Designing a nanobody against a TetR/AcrR family regulator

An arginine stands at the centre of this site on the target, a TetR/AcrR family transcriptional regulator from Nitrobacteraceae. Its side chain offers a binder both a charged tip for hydrogen bonds and a long stem to rest against.

The target sequence is: MRYVEDHRRQTRDRIVENASYGLRQRGAEGLSVVDLMKLAGLTHGGFYNHFDSRAALVSEAIAFAMDQTTERWKKLATGKTSRERFEALIADYLSLRHRDNPKHGCALPTLAVDVARSSPSEQQALASKLEKMIDALVELLPGEPPGQARQIATGAIATLVGSIVLSRAVGAGKLSDRILDAGRKTVGGRTRKPQRRTTRATHCEKS

The starting binder, a nanobody of 113 residues, is: QVQLVESGGGLVQPGRSLRLSCAASGYTISKYVTAWYRQAPGKQRELVASIDALGDIEYADSVKGRFTISRDNGKNTVYLQMNSLKPEDTAVYYCNVGANPYWGQGTQVTVSS

Predicted complex (target, then binder):
Amino acid sequence: MRYVEDHRRQTRDRIVENASYGLRQRGAEGLSVVDLMKLAGLTHGGFYNHFDSRAALVSEAIAFAMDQTTERWKKLATGKTSRERFEALIADYLSLRHRDNPKHGCALPTLAVDVARSSPSEQQALASKLEKMIDALVELLPGEPPGQARQIATGAIATLVGSIVLSRAVGAGKLSDRILDAGRKTVGGRTRKPQRRTTRATHCEKS
Amino acid sequence: QVQLVESGGGLVQPGRSLRLSCAASGYTISKYVTAWYRQAPGKQRELVASIDALGDIEYADSVKGRFTISRDNGKNTVYLQMNSLKPEDTAVYYCNVGANPYWGQGTQVTVSS
Repeated sequence: MRYVEDHRRQTRDRIVENASYGLRQRGAEGLSVVDLMKLAGLTHGGFYNHFDSRAALVSEAIAFAMDQTTERWKKLATGKTSRERFEALIADYLSLRHRDNPKHGCALPTLAVDVARSSPSEQQALASKLEKMIDALVELLPGEPPGQARQIATGAIATLVGSIVLSRAVGAGKLSDRILDAGRKTVGGRTRKPQRRTTRATHCEKS
Repeated sequence: QVQLVESGGGLVQPGRSLRLSCAASGYTISKYVTAWYRQAPGKQRELVASIDALGDIEYADSVKGRFTISRDNGKNTVYLQMNSLKPEDTAVYYCNVGANPYWGQGTQVTVSS
């Protein structure tokens, strides 16, 4: 019984992880139970041994992917100053790679709108993971009052996600690159610099 | 000021190898996503390989198993080792660091009999 339960759990975890890659690549609407099981190298016949519904699998796969992003942010922060942590996160998230390879990216740019059309329980599951992502980003903003830091982190996540969504939607080209650049500058500008450094950055107004 | 200089391209026969280099200044490449892109005539620029600040590497399916991205932090240089080259690999190859919006001249790779 123990070995059967361990194998079943390992199989279930494989299904969730592989589903998450497919969903991030293609969105939720285009993948049937057959497709999702096939991504794990399985036929669909055992699906209901692991999951109550397609929606349950999709919700778990989104949660898995959001946890991956939160853990990536924590790893990026390791061994860095608070400014370096935030700059590293911005550069990583609004990278051309993240725009061009959604399969291994954050779930929110691809799947948040699908969840918005889903059940309240699926929305709550996403909200729970989003709170953890906000918490992780708050930890990168030491020196801010707690309420202000959380507002800044929440706005930053919205900007990061929106920048990826729009940069993908317009197709590769100059506008897409400009959207990513603008997003990086907008989020980076939320971290106030000493006044002298900020005024040096604005000296170009006279030219 | 960020500068990226691609080199190492050339004309080679199918099945041969090339090693591309991208020397960076103004950026510390170990802190950013560094990527190789390529653009064949009449096609959009496509992601070929990338290495990030954590050392995680990704490849396009069309080059997986044949190309290897690496970096030398001491030289602030990223490399693309391209083995078993095919005519379909013919393109101008560009590097990018951190989503720098400027694209340089790149380095031409031509695989032809």

All structures and outcomes here are computed, and none has been checked by experiment. Numbering runs sequentially along each chain, without an antibody scheme.

The arginine is target R97, which sits on a helix, surrounded by binder V33, L47, S50, D52 and E58. To one side, the binder's CDR2 loop meets target R72, K75 and L76, while elsewhere CDR3 reaches target S95, L96 and R184. Each variant is made from, and compared with, the best design so far, called the parent.

Is the V33A/G98T variant predicted to bind more tightly or more loosely than the parent? Far more loosely. In CDR1, V33 rests against target S95 and R97, whereas the shorter alanine makes no lasting contact. In CDR3, G98 only grazes target R184, while threonine meets S95 and R97 and forms a backbone hydrogen bond with L96. Losing the valine's bulk or the glycine's flexibility may outweigh these gains, and neither mutation is kept.

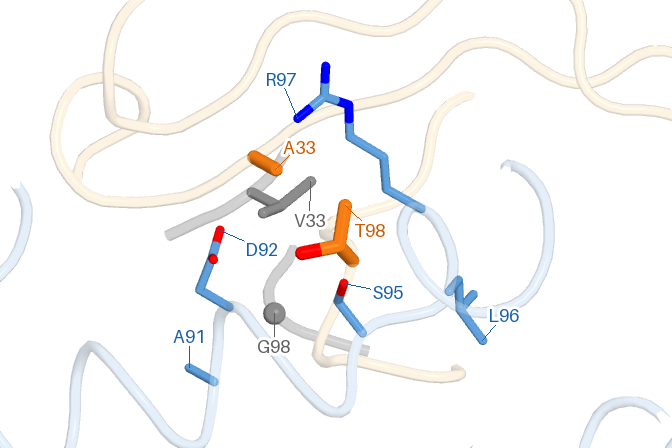
G98T and V33A are shown with old side chains in gray, new ones in orange, and target A91, D92, S95, L96 and R97 in blue. Throughout, dashed lines are the polar contacts of just the one model drawn; the discussion ignores those that don't recur across predictions.

Is D52A/A99F expected to enhance affinity or reduce it? It is expected to reduce it sharply. In the parent, D52 of CDR2 forms salt bridges with target R72 and R97, and A99 of CDR3 lies against target S95 and L96, its backbone hydrogen-bonded to R184. The variant cannot be placed reliably on the target. Removing a charge between arginines seems costly, though the large phenylalanine could also be responsible.

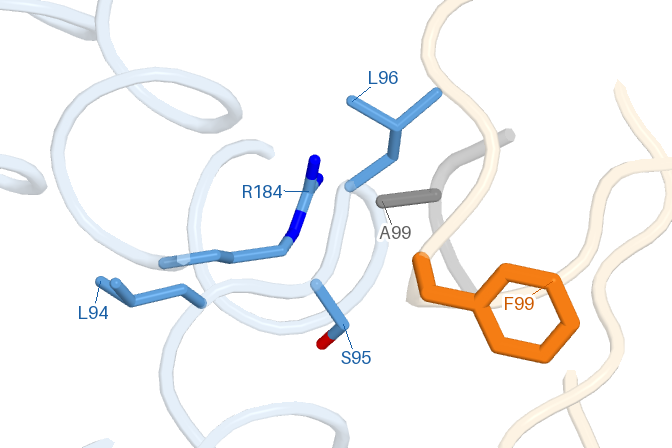
A99F is shown beside target L94, S95, L96 and R184.

Is S50T/L54I tolerated without loss of predicted affinity? No, affinity is lost in the model. Both mutations lie in CDR2. Threonine still touches target R97 but lacks the serine's hydrogen bond to it, and binder E58 no longer leans on that arginine. Isoleucine meets target R72, K75 and L76, just as leucine does. The contacts point toward position 50, although the pairing leaves this unproven.

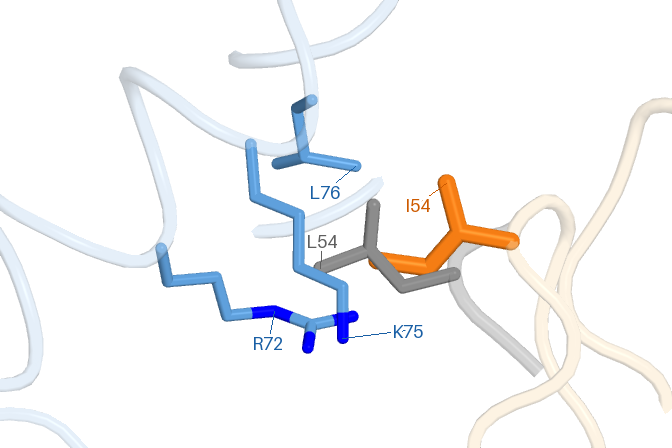
L54I is shown with target R72, K75 and L76.

What is V33I/L54T likely to do to binding? It is predicted to weaken it greatly, and no dependable bound arrangement emerges. Isoleucine adds bulk where V33 meets target S95 and R97, while threonine shortens the side chain lying along target R72, K75 and L76 and makes it more polar. Crowding at one position or lost hydrophobic cover at the other could explain the result.

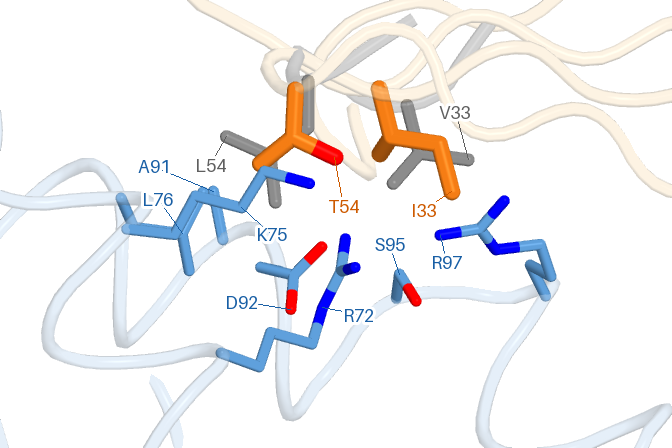
L54T and V33I are shown with target residues including R72, K75, L76, S95 and R97.

Does D56E/E58Q improve predicted binding? Yes, and this variant becomes the parent. In CDR2, the longer E56 keeps the salt bridge to target R72 and gains a backbone hydrogen bond to R97. Q58, like the glutamate before it, rests on target R97 and H104 and hydrogen-bonds to N101, so those contacts do not seem to need a charge. Binder L47 also gains contact with target D100. Extra reach at position 56 may help, but the mutations share the credit.

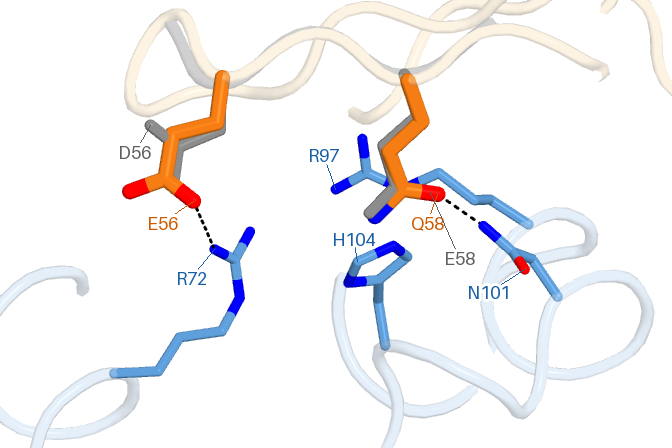
E58Q and D56E are shown with target R72, R97, N101 and H104.

Relative to this new parent, is I51F modelled as a tighter or a looser binder? A much looser one, with no trustworthy placement on the target. I51 only brushes target R97, so direct contacts do not explain the loss. This residue usually points into a nanobody's core, where a phenyl ring might distort CDR2 and displace the neighbouring S50 and D52.

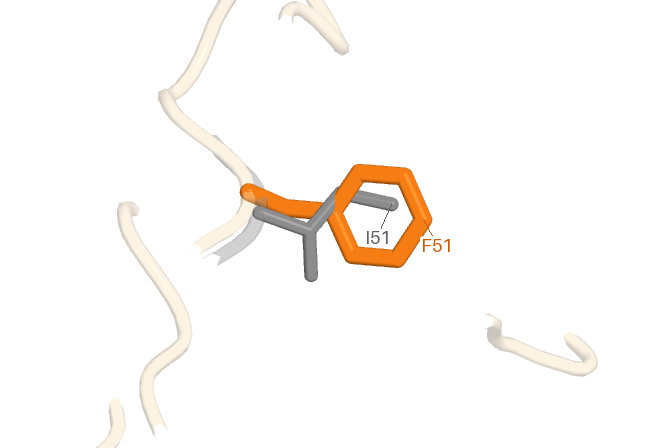
I51F is shown with no target residue near enough to draw.

Should we expect L54M/E56D/A99E to raise affinity or lower it? The prediction is a steep drop. M54 retains the leucine's partners, and D56 keeps both the salt bridge to target R72 and the backbone bond to R97. E99 keeps its backbone bond to target R184, but its packing shifts from R184, where the alanine now sits, to A91. Meanwhile binder Y32 leaves target A91, V33 leaves target S95, and Y37 loses its hydrogen bond to the target's L96 backbone. The interface appears to shift, with no single mutation clearly to blame.

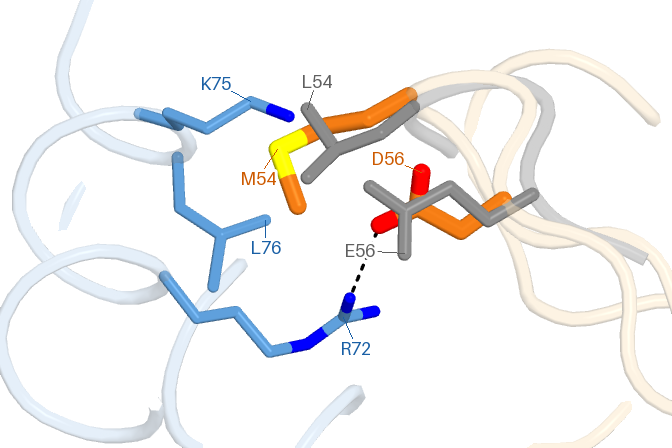
L54M and E56D are shown with target R72, K75 and L76.

Can the parent take V33T/S50M/D52Y without losing computed affinity? No, the loss is large, and the variant's position on the target is uncertain. All three original residues touch target R97. The mutations make position 33 more polar, remove the hydroxyl that bonds to R97, and replace the acid bridging R72 and R97 with a bulky ring. Together they probably dismantle the pocket around the central arginine.

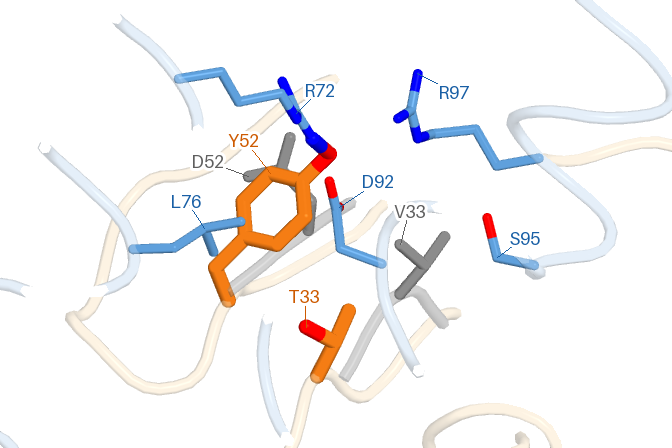
D52Y and V33T are shown with target R72, L76, D92, S95 and R97.

What is the likely effect of D52Q/E56W/P101R? Predicted binding falls a long way, leaving no reliable complex to inspect. The CDR2 mutations remove the acids that pair with target R72 and R97. In CDR3, a proline that skims target D181 and R184 becomes an arginine. Each mutation makes the binder more positive, which plausibly suits this arginine-rich site poorly.

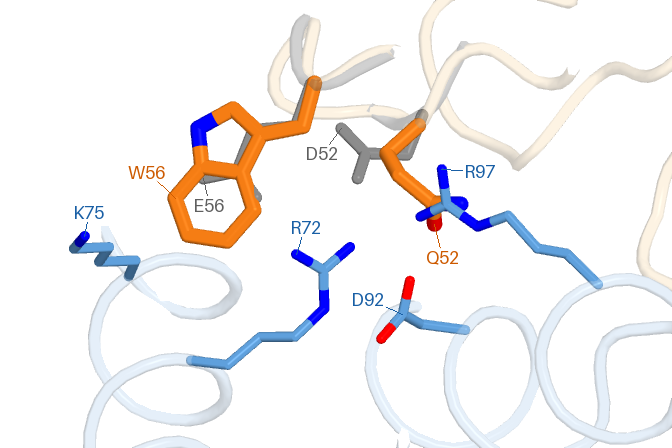
E56W and D52Q are overlaid on the parent's pose, beside target R72, K75, D92 and R97.

Does S50K improve modelled binding? No, it makes it far worse, and the binder finds no convincing place on the target. The small serine sits against target R97 and hydrogen-bonds to it. Lysine would put a long, positive side chain next to that positive arginine, so both crowding and repulsion are plausible causes.

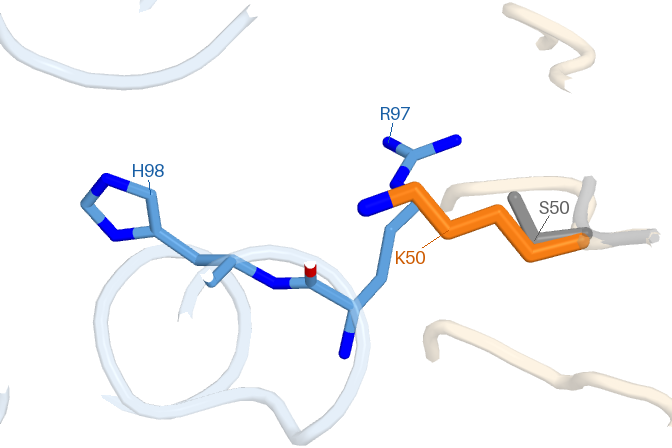
S50K is overlaid on the parent's pose, beside target R97 and H98.

Is Y32L/S50D/L54R predicted to hold the target more tightly or more loosely? Much more loosely, with a bound arrangement too uncertain to read. The mutations remove the CDR1 ring that rests on target A91, replace the serine bonded to R97, and bring a positive charge toward R72 and K75. Repulsion at position 54 is one reasonable guess, but any of the three could contribute.

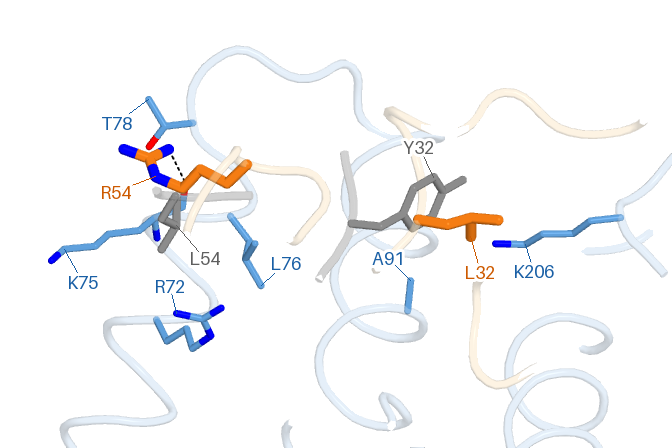
L54R and Y32L are shown with target residues including R72, K75, L76 and A91.

Is A53G expected to strengthen binding or weaken it? It is expected to weaken it. A53 has only marginal contact with target L76, and glycine has no steady partner, so the contacts explain little. Glycine may make CDR2 more flexible just where the loop has to hold D52 and L54 in place.

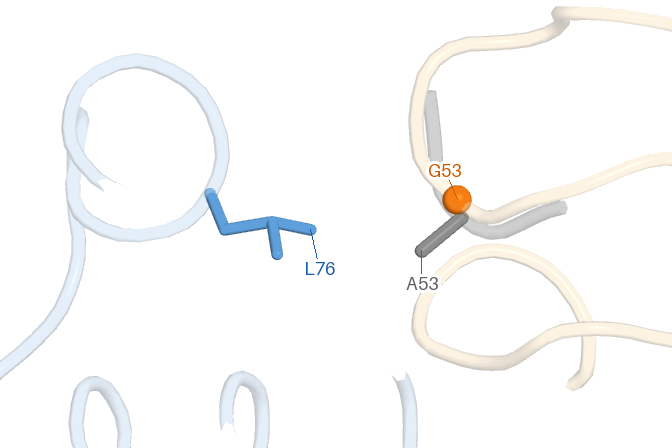
A53G is shown beside target L76.

Is A99P tolerated without loss of predicted affinity? Yes, the prediction even improves, and this variant becomes the parent. Proline keeps the alanine's packing and backbone hydrogen bond with target R184 and also reaches A91. Its ring may stiffen CDR3 in a useful shape while adding a little nonpolar surface. The gain comes even though binder V33 parts from target S95 and binder Y37 loses its bond to the target's L96 backbone, so those same losses are unlikely to explain the L54M/E56D/A99E result by themselves.

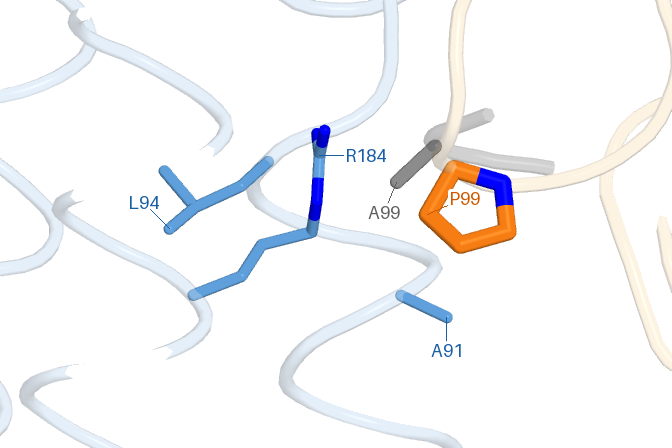
A99P is shown with target A91, L94 and R184.

What is S50D alone likely to do to binding? It is predicted to diminish it greatly. Aspartate stays against target R97 and replaces the serine's hydrogen bond with a salt bridge. Nearby, however, packing is lost between binder Y37 and target D100, binder L47 and target R97, and binder Q58 and target H104. Together with the threonine, methionine and lysine variants, this suggests that position 50 has little room for anything beyond serine, even with a complementary charge.

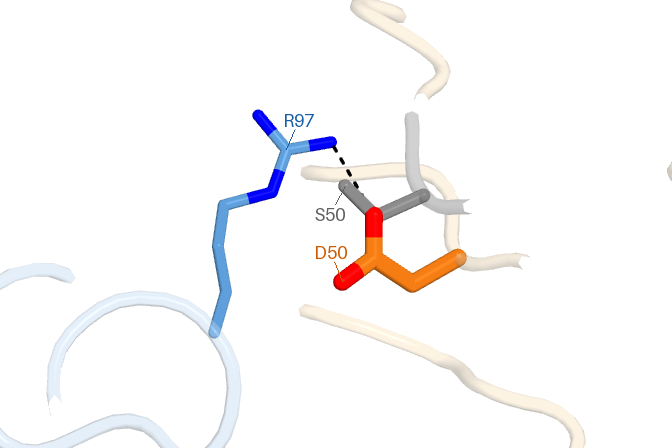
S50D is shown beside target R97.

Does T34S/G55D/N100D improve computed binding? Yes, and all three mutations are carried forward. In CDR3, N100 scarcely reaches target D181 and R184, whereas aspartate forms a salt bridge with R184, despite lying near the negative D181. Positions 34 in CDR1 and 55 in CDR2 make no lasting target contact before or after. The salt bridge is the most visible explanation, but indirect help from the other mutations cannot be excluded.

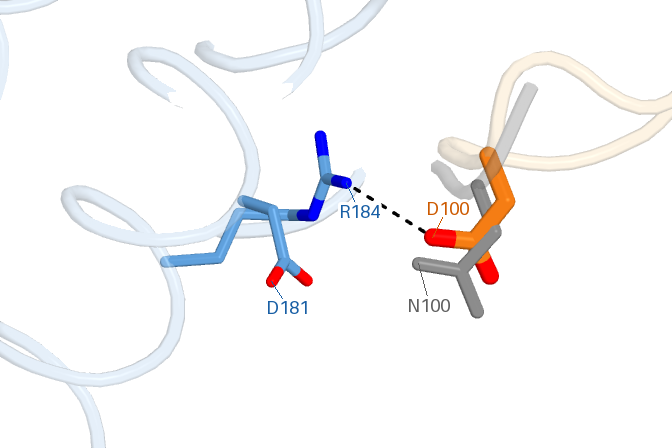
N100D is shown with target D181 and R184.

Against this parent, is L54Q/Q58W/P99D predicted to be a tighter or a looser binder? Far looser, with no credible docked structure. Glutamine puts a polar group where leucine covers target R72, K75 and L76. Tryptophan replaces the amide at position 58, which bonds to target N101 and lies against R97 and H104, and aspartate removes the proline ring from target A91 and R184. Any of these could be harmful, and the parent stands.

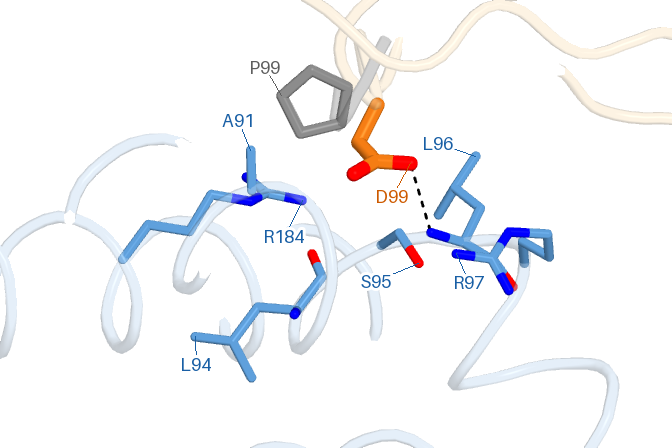
P99D is shown with target A91, L94, S95, L96, R97 and R184.

The best design overall therefore carries T34S/G55D/D56E/E58Q/A99P/N100D. It is predicted to bind far better than the starting nanobody, and its interface is modelled with confidence.

Its sequence is: QVQLVESGGGLVQPGRSLRLSCAASGYTISKYVSAWYRQAPGKQRELVASIDALDEIQYADSVKGRFTISRDNGKNTVYLQMNSLKPEDTAVYYCNVGPDPYWGQGTQVTVSS

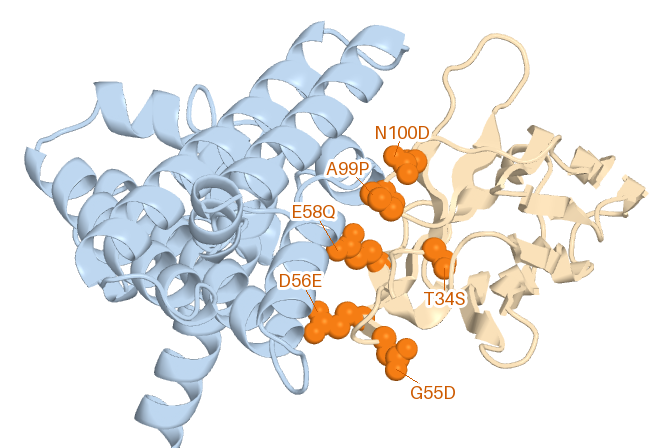
The whole final complex is shown with the target in pale blue, the binder in pale orange, and side chains that differ from the start as orange spheres.

What, then, does this target want from a binder? The predictions favor a close fit around target R97, with nonpolar V33 and L47, a small hydrogen-bonding serine at position 50, and an aspartate at 52 that also pairs with target R72. Beside these, they favor leucine at 54 along target R72, K75 and L76, glutamate at 56, which in the final design bridges R72 and K75, and glutamine at 58 facing target N101 and H104. Among these positions, only 50 is tested by single mutations, so the other preferences are less certain.

In CDR3, the predictions favor a compact proline at 99 against target A91 and R184, and probably an acid at 100 to pair with R184. The final interface also includes binder Y32 on target A91 and binder P101 on target D177, while framework residues Y37, D61 and W103 meet target D100, K103 and L96, respectively.

The predictions argue against enlarging position 50, putting phenylalanine at 51, or putting glycine at 53. Less directly, they also discourage replacing V33 or L54, stripping the acids from CDR2, and adding positive charge near the target's arginines. They favor a new salt bridge where the surrounding packing survives it.